# A nanobody against a Clostridium DUF4116 protein

The starting design is a 125-residue nanobody (VHH) that has no well-defined position when modelled with its target, a DUF4116 domain-containing protein from Clostridium. All structures and binding effects here are computed rather than measured, and may be mistaken.

Target sequence: MEENLNIIQKDPYFIKNIDNPTDEMCLCAVRNAWNAVKFIKNPSMEVMEEAVKNRGWALQFIKLPPYEIQKLAIQRDADSIRYLREPSLELQLMAVQRDWSVLKYIENPFLEVEKVAINKNEEAMRYITNLNEEKLRVFVVENIKIVKYIDEYNKKQLLDTIQFKLGEENVDNKYVIDFIECEALKFNRVKFIHKHGSKKAKQILVDYKLGT

Starting design: QVQLQESGGGLVQAGGSLRLSCTTSGFTFLISVVSWFRQAPGEEREFVGAIFRTVPATYYADSVKGRFTISRDNAKNTFYLQMNSLKTEDTAVYYCAAIIFAVSRDFDESQVNYWGQGTQVTVSS

Predicted complex (target, then binder):
């Protein structure tokens, strides 16, 4: 009814009072208030899309959301992943690539997901569970700054892996610069690069010194 | 210090089968994805398929779906490409490749960190 559409446009939550609302009524409601989807029993694909496009958090009110709705919600708001019980690897990667801090909302994340978060920000170390030497070696290759979150014994165990990374002919500028600046490593880092670094790592060191 | 060695290439008749192996060594815990690529004479190198090291996920190019299967034996640090119903157009040098950091399911060769030497597969008519 046209009267119902006028009411819903002004008060989207009025939709809860309508038995078997039309898609047009549902679309009007969610376009004006994303969380009005809470009151829509069996939303159409278009209604679900509109709700999560408006705000990914609408995902919490959608039962058994189709995969494409899950994907759209995370594309809109990465922290929408908290409303998925067992999100796929693809969705976990997509969420953490956009916002590393949403790692805290993923129960039992895949190692590949943890690696992405660590690469983005070493503070992701706070959200790692079941930490062991193998994970530490993986993480220190992704981000040298994680060493500020580990004890001296574990730092010592990682030296061969750090040497390996700095010895790579394709080592990236950011890694080498972060290593040079990493005061949590309490040895002469310039000498370390000189002794163990690749040609590229040594060139990056030279460029760093000239620019500072 | 991530090394890949292919083996199992050779000559096979059309309709036959062949299994390639990719043995990885060194800092193998760094590997996210092992991919197979192939390059026919005069062609660009093309993606064949991929497998994550620690997650049960495999991916295939459309040209090989249903005929090729990728598997792994983590205890042996070895990855396999099982090629069935081989065609003459499958003739190529096959490479295994390691991707250290996989942010998506984009497996183009620009993402590859380490390459194997390659192994020749020749399918006769």
């Amino acid at each position: 009814m046209e009267e119902n559409l006028n009411i819903i446009q002004k008060d989207p939550y009025f939709i809860k009072n309508i038995d078997n609302p039309t898609d047009e009524m549902c679309l009007c409601a969610v376009r004006n208030a994303w969380n009005a989807v809470k009151f829509i029993k069996n939303p159409s694909m278009e209604v679900m899309e509109e709700a999560v496009k408006n705000r990914g958090w609408a995902l919490q009110f959608i039962k058994l959301p189709p995969y494409e709705i899950q994907k759209l919600a995370i594309q809109r708001d990465a922290d929408s992943i908290r409303y998925l019980r067992e999100p796929s690897l693809e969705l976990q990667l997509m969420a953490v690539q956009r916002d590393w801090s949403v790692l805290k909302y993923i129960e039992n994340p895949f190692l590949e997901v943890e690696k992405v978060a660590i690469n983005k920000n070493e503070e992701a170390m706070r959200y790692i569970t079941n930490l062991n030497e193998e994970k530490l070696r993986v993480f220190v290759v992704e981000n040298i700054k994680i060493v500020k979150y580990i004890d001296e014994y574990n730092k010592k165990q990682l030296l061969d892996t750090i040497q390996f990374k700095l010895g790579e002919e394709n080592v990236d500028n950011k890694y080498v610069i972060d290593f040079i600046e990493c005061e949590a490593l309490k040895f002469n880092r310039v000498k370390f690069i000189h002794k163990h670094g690749s040609k590229k790592a040594k060139q990056i060191l030279v460029d760093y010194k000239l620019g500072t | 210090q991530v090394q890949l060695q292919e083996s199992g290439g050779g000559l096979v008749q059309a309709g036959g089968s062949l299994r390639l192996s990719c043995t990885t060594s060194g800092f193998t815990f760094l590997i996210s994805v092992v991919s197979w690529f192939r390059q026919a004479p005069g062609e660009e190198r093309e993606f064949v398929g991929a497998i994550f090291r620690t997650v049960p996920a495999t991916y295939y190019a459309d040209s090989v779906k249903g005929r090729f299967t990728i598997s792994r034996d983590n205890a042996k640090n070895t990855f396999y490409l099982q090629m069935n119903s081989l065609k003459t157009e499958d003739t190529a040098v096959y490479y295994c490749a390691a991707i250290i950091f996989a942010v998506s399911r984009d497996f183009d060769e620009s993402q590859v960190n380490y390459w194997g030497q390659g192994t020749q597969v020749t399918v006769s008519s």

Numbering runs sequentially along each chain rather than following an antibody scheme. Target residues are labelled as such, and all others belong to the nanobody. Each trial applies one or more swaps to the baseline, the best design so far, and is compared with it.

## Positions across the three binding loops

Trial 1 makes the swap R53->H in CDR2, where the arginine has no assignable contacts because the starting design cannot be placed. The swap is predicted to weaken binding. The variant is also unplaced, so no contact explains the result.

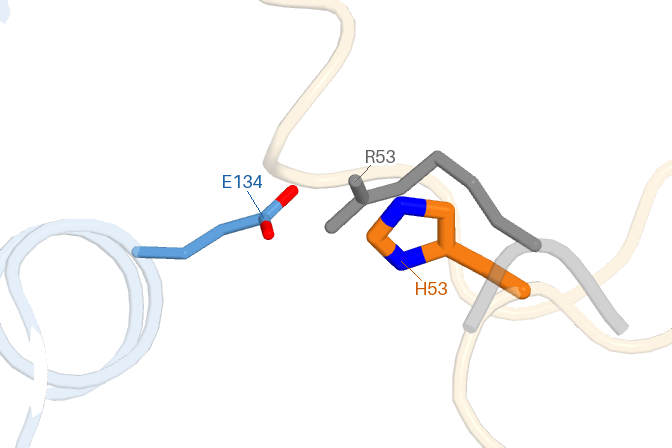
R53->H near target E134, with the old binder laid onto the new pose, the old side chain in gray, the new one in orange and the target residue in blue. These views use one predicted model apiece and draw its polar contacts as dashes; the text follows the consensus of the predictions, so the two can differ.

Trial 2 tests F27->L in CDR1, again without known partners for the old residue. This variant underperforms in silico. It has no reliable pose either, and a role for the lost aromatic ring can only be suspected.

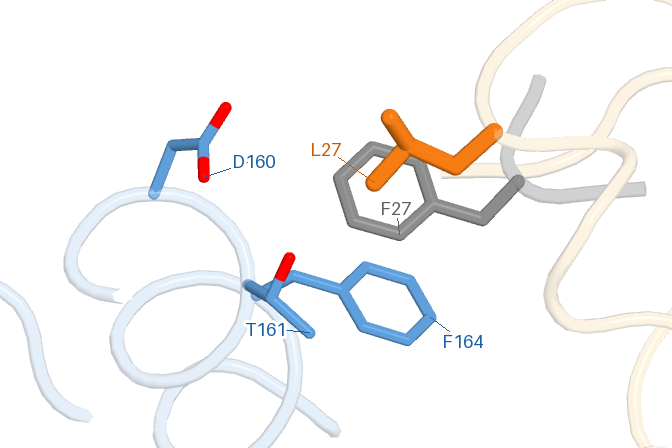
F27->L beside target D160, T161 and F164.

Trial 3 combines V103->A and R105->N in CDR3, shortening two side chains whose contacts are likewise undefined. The pair is predicted to strengthen binding greatly and becomes the baseline. The nanobody now takes a definite position, with A103 grazing target L93, Q97 and V116, and N105 brushing target E90 and L93. Such light contacts suggest that removing bulk or charge lets the loop settle against these helices, although neither swap can be credited alone.

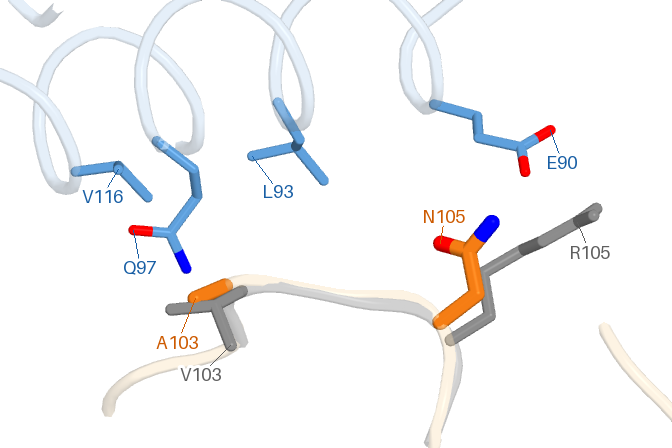
V103->A and R105->N with target E90, L93, Q97 and V116.

## The helix bearing target E112 and V116

Trial 4 pairs T54->D in CDR2 with Y114->N in CDR3. T54 lightly touches target L111 and E112, while Y114 hydrogen-bonds to target E168. The variant is expected to be a weaker binder. D54 puts a negative charge near target E112, and N114 finds no steady partner. Elsewhere, L30 gains contact with target V138, but R53 loses a salt bridge to target E134. Charge repulsion and the missing bonds could each contribute.

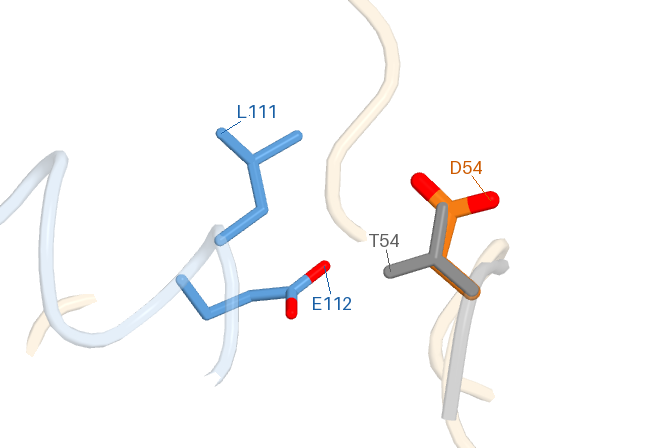
T54->D next to target L111 and E112.

Trial 5 makes F101->I in CDR3, replacing a ring that lies against target V116, N119 and E142. The resulting design is predicted to bind more weakly. Isoleucine reaches the same residues, and L30 gains a backbone hydrogen bond to target K115, but the R53 salt bridge to target E134 is lost. A branched side chain may cover this surface less well than a broad, flat ring.

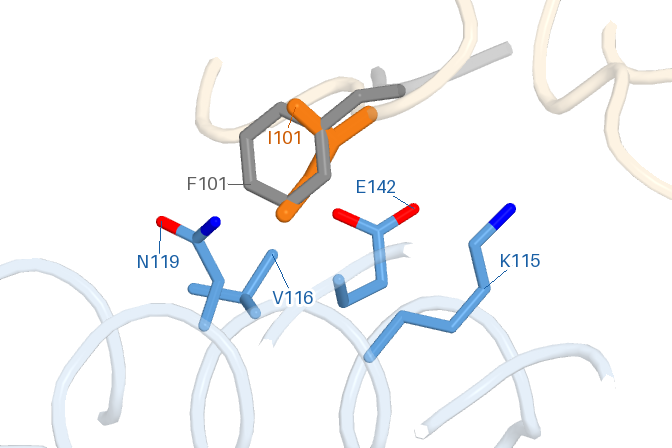
F101->I among target K115, V116, N119 and E142.

## CDR1 and the surface around target F164

In trial 6, F27->S puts a small polar residue in place of a ring that rests on target F164. Binding is predicted to weaken sharply. The nanobody no longer has a dependable position, which suggests that this aromatic pairing helps anchor CDR1.

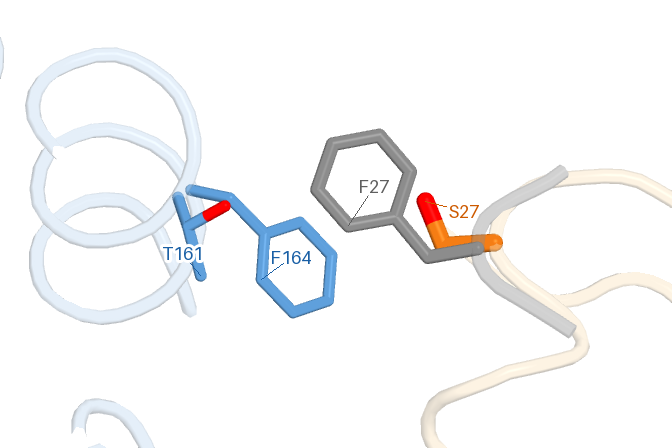
F27->S with target T161 and F164.

Trial 7 joins S32->I in CDR1 to A103->P in CDR3. The serine hydrogen-bonds to target E112, and the alanine skims target L93, Q97 and V116. The combination underperforms in silico by a wide margin, and no clear binding mode remains. Isoleucine lacks a hydrogen-bonding hydroxyl and proline restricts the backbone, so either or both could be responsible.

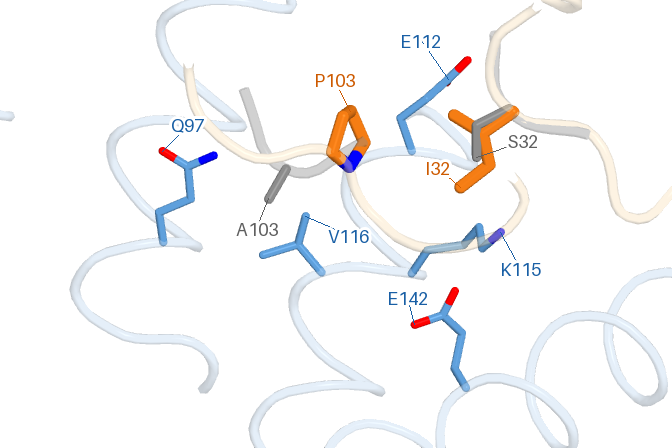
S32->I and A103->P with target Q97, E112, K115, V116 and E142.

Trial 8 returns to the ring on target F164 with F27->Y. Predicted binding is essentially unchanged, and the baseline keeps phenylalanine. Tyrosine rests on the same target residue. Taken with the leucine and serine variants, this suggests that the aromatic ring matters, while an added hydroxyl is merely tolerated.

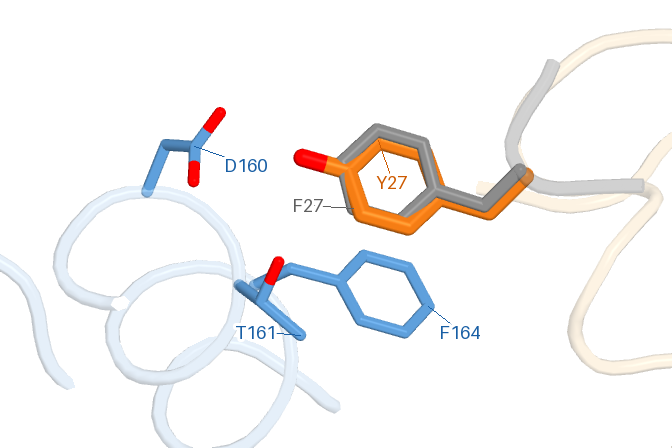
F27->Y beside target D160, T161 and F164.

Trial 9, L30->F, enlarges a CDR1 residue that sits against target V141 and F164. The swap is predicted to weaken binding. Yet F30 keeps both partners, adds target V138 and T161, and makes a backbone hydrogen bond to target K115, while V55 gains contact with target L89. These contacts do not explain the decline, though leucine may simply fit the space better.

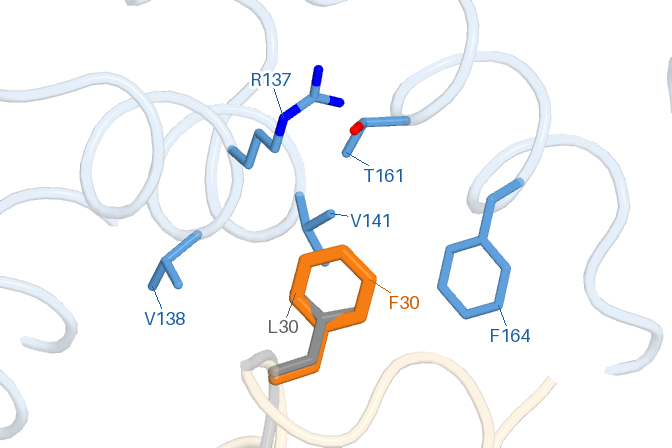
L30->F among target R137, V138, V141, T161 and F164.

## CDR3 and its neighbours around target Q97, E112 and K115

Trial 10 tests A103->I, where alanine just reaches target L93, Q97 and V116. The variant is expected to be a far weaker binder. It cannot be placed reliably, like the designs with valine or proline here. Because this swap stands alone, it gives firmer grounds to infer that position 103 has room only for a small side chain.

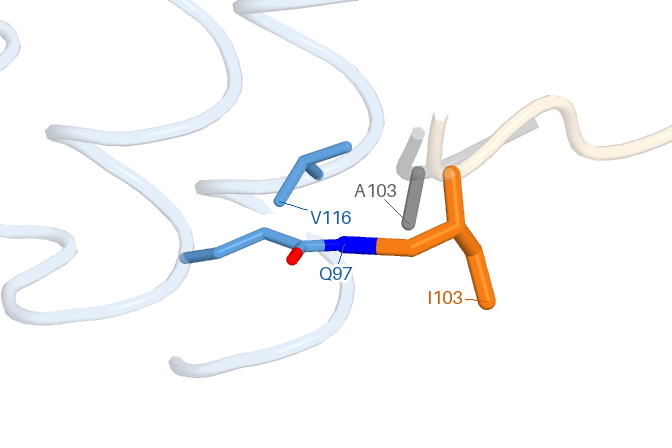
A103->I facing target Q97 and V116.

Trial 11 combines S32->I and F101->N, altering the hydrogen-bond partner of target E112 and the ring against target V116, N119 and E142. Together they are predicted to weaken binding greatly, and the pose becomes uncertain. A polar contact turns nonpolar while a large hydrophobic residue turns polar. Both are plausible costs, but their shares cannot be separated.

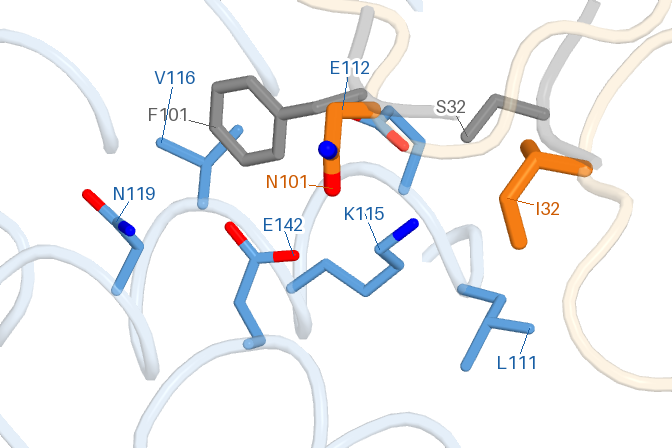
F101->N and S32->I with target L111, E112, K115, V116, N119 and E142.

Trial 12 makes F52->Y in CDR2 together with Y114->L. F52 lies against target L89 and E112, and Y114 hydrogen-bonds to target E168. This design is predicted to bind much more weakly. With no settled pose, the cause is conjectural: the new hydroxyl at 52 may be hard to accommodate, and leucine at 114 cannot reproduce a tyrosine's side-chain hydrogen bonding.

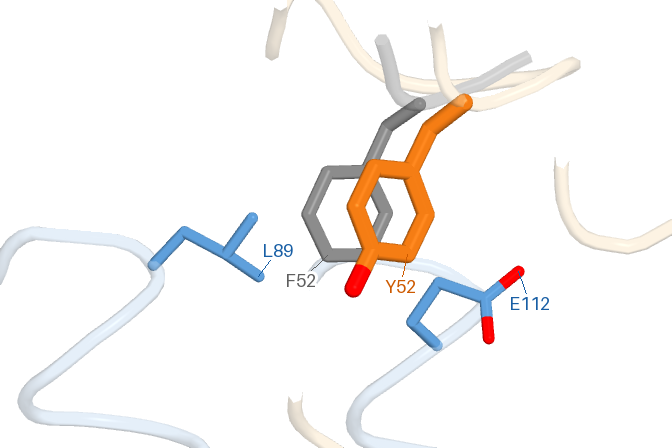
F52->Y beside target L89 and E112.

Trial 13 couples S32->N with I100->E in CDR3. In the baseline, S32 hydrogen-bonds to target E112, and I100 makes a backbone hydrogen bond to target K115. The pair underperforms severely in silico, leaving the nanobody without a defined position. The new glutamate may be repelled by target E142 and E168, or asparagine may be too long to stand in for serine.

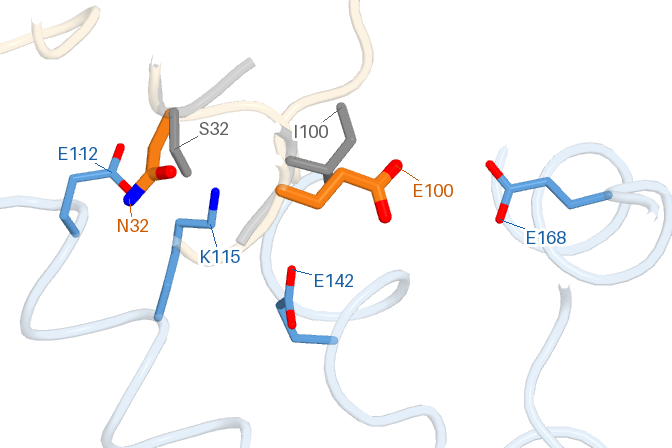
S32->N and I100->E with target E112, K115, E142 and E168, the variant laid onto the earlier design's pose.

## The patch around target L89, L93 and F110

Trial 14, V55->A, trims a CDR2 residue that leans on target F110. The variant is predicted to bind more tightly and becomes the baseline. A55 touches both target L89 and F110, neighbouring P56 comes against target F110, and L30 gains a backbone hydrogen bond to target K115. The smaller side chain probably lets CDR2 sit closer to the surface.

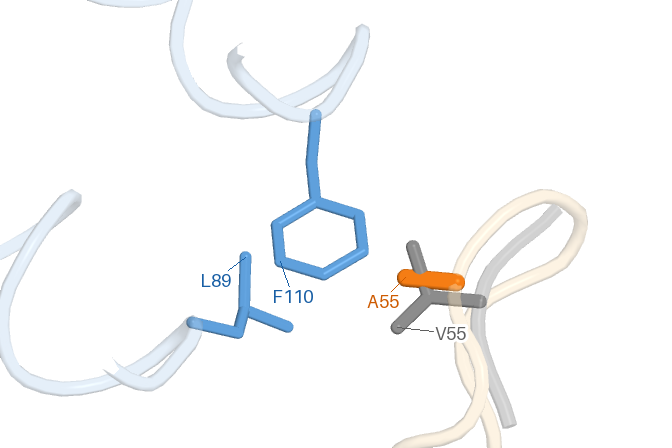
V55->A with target L89 and F110.

Trial 15 makes S104->L in CDR3, where serine has only glancing contact with target L93. A weaker binder is expected, so serine stays. Leucine meets target L93 just as lightly, and the L30 backbone hydrogen bond to target K115 disappears. The added hydrophobic bulk apparently brings no useful packing.

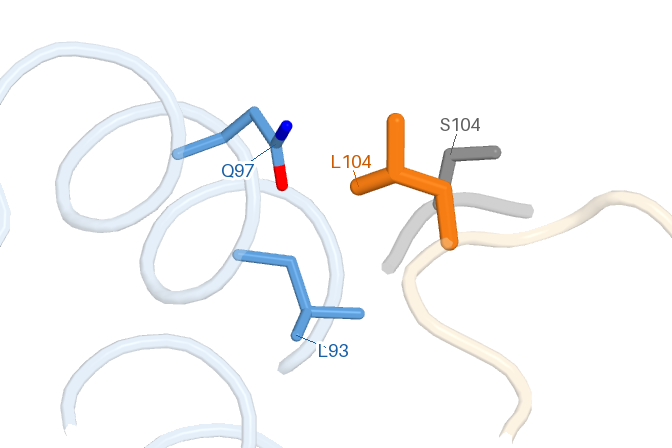
S104->L near target L93 and Q97.

## Where CDR1 and CDR3 approach target F164 and E168

Trial 16 tests I100->F at the residue whose backbone hydrogen-bonds to target K115. It outperforms the baseline in silico and is carried forward. F100 keeps that bond and lays its ring against target F164. New contacts also join F27 to target D160, F29 to target T161, and Y114 to target F164, although L30 and S32 lose hydrogen bonds to target K115. A fuller aromatic cluster around target F164 seems to outweigh those losses.

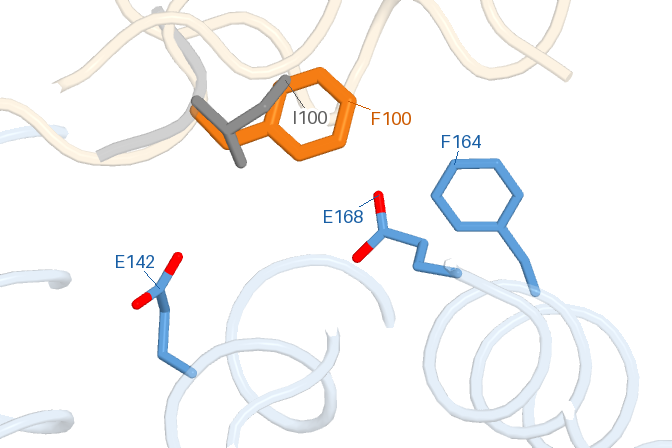
I100->F among target E142, F164 and E168.

Trial 17 makes L30->W, replacing a leucine now nestled against target V138, V141 and F164. The swap is predicted to weaken binding greatly and is not kept. W30 contacts target V141, F164, K165 and E168 and makes a backbone hydrogen bond to target K115. S32 regains its bond to target K115, F29 reaches target V141, and F52 reaches target L93. However, F27 parts from target D160, F29 from target E134, and F100 from target F164. The bulky indole probably displaces its neighbours, and with phenylalanine also unfavorable here, size appears to be the limit.

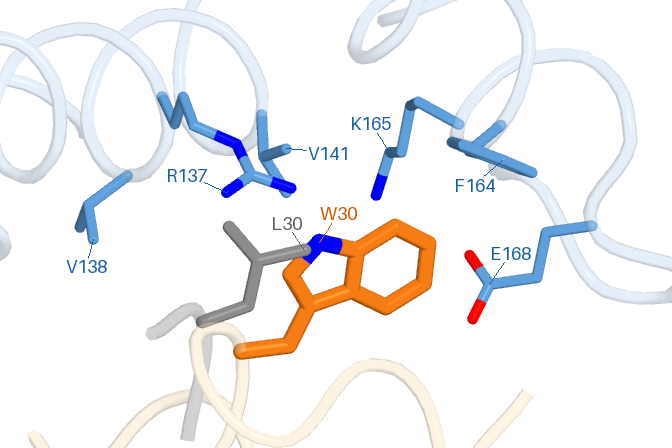
L30->W among target R137, V138, V141, F164, K165 and E168.

## The interface as a whole

The best design is that of trial 16, which carries V55->A, I100->F, V103->A and R105->N. It has a well-defined modelled interface and is predicted to bind far more tightly than the starting design.

Final design: QVQLQESGGGLVQAGGSLRLSCTTSGFTFLISVVSWFRQAPGEEREFVGAIFRTAPATYYADSVKGRFTISRDNAKNTFYLQMNSLKTEDTAVYYCAAIFFAASNDFDESQVNYWGQGTQVTVSS

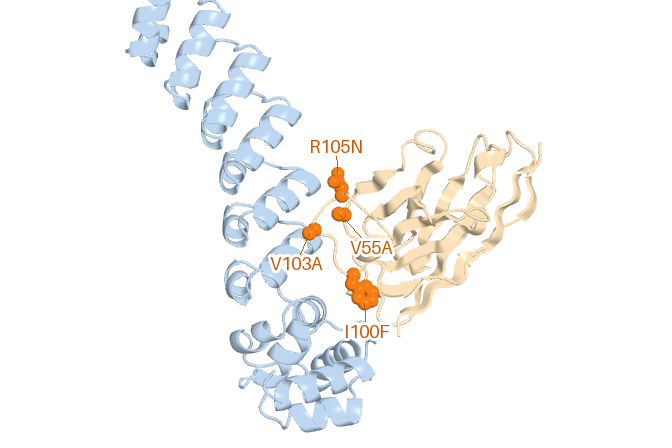
The whole final complex, with the target in pale blue, the binder in pale orange and the side chains that differ from the start as orange spheres.

The predictions favor a binder that surrounds target F164 with hydrophobic and aromatic side chains: phenylalanine or tyrosine at 27, leucine at 30, phenylalanine at 100 and tyrosine at 114. Other rings extend the interface, with F29 on target E134, R137 and T161, F101 on target V116, N119 and E142, and F52 on target L89 and E112. Hydrogen bonds link T54 to target E112, the F100 backbone to target K115, and Y114 to target E168.

Small residues are favored where the loops appear to run close to the target. Alanine suits position 55, which meets target F110 alongside P56, and position 103, which rests on target Q97. Serine fares better than leucine at 104.

The predictions argue against removing the rings at 27 and 101, and against extra bulk at 30, 55, 103 or 104, even when it adds contacts. Acidic residues at 54 or 100 and replacements of S32, F52 or Y114 also look unfavorable, though that evidence comes only from paired swaps.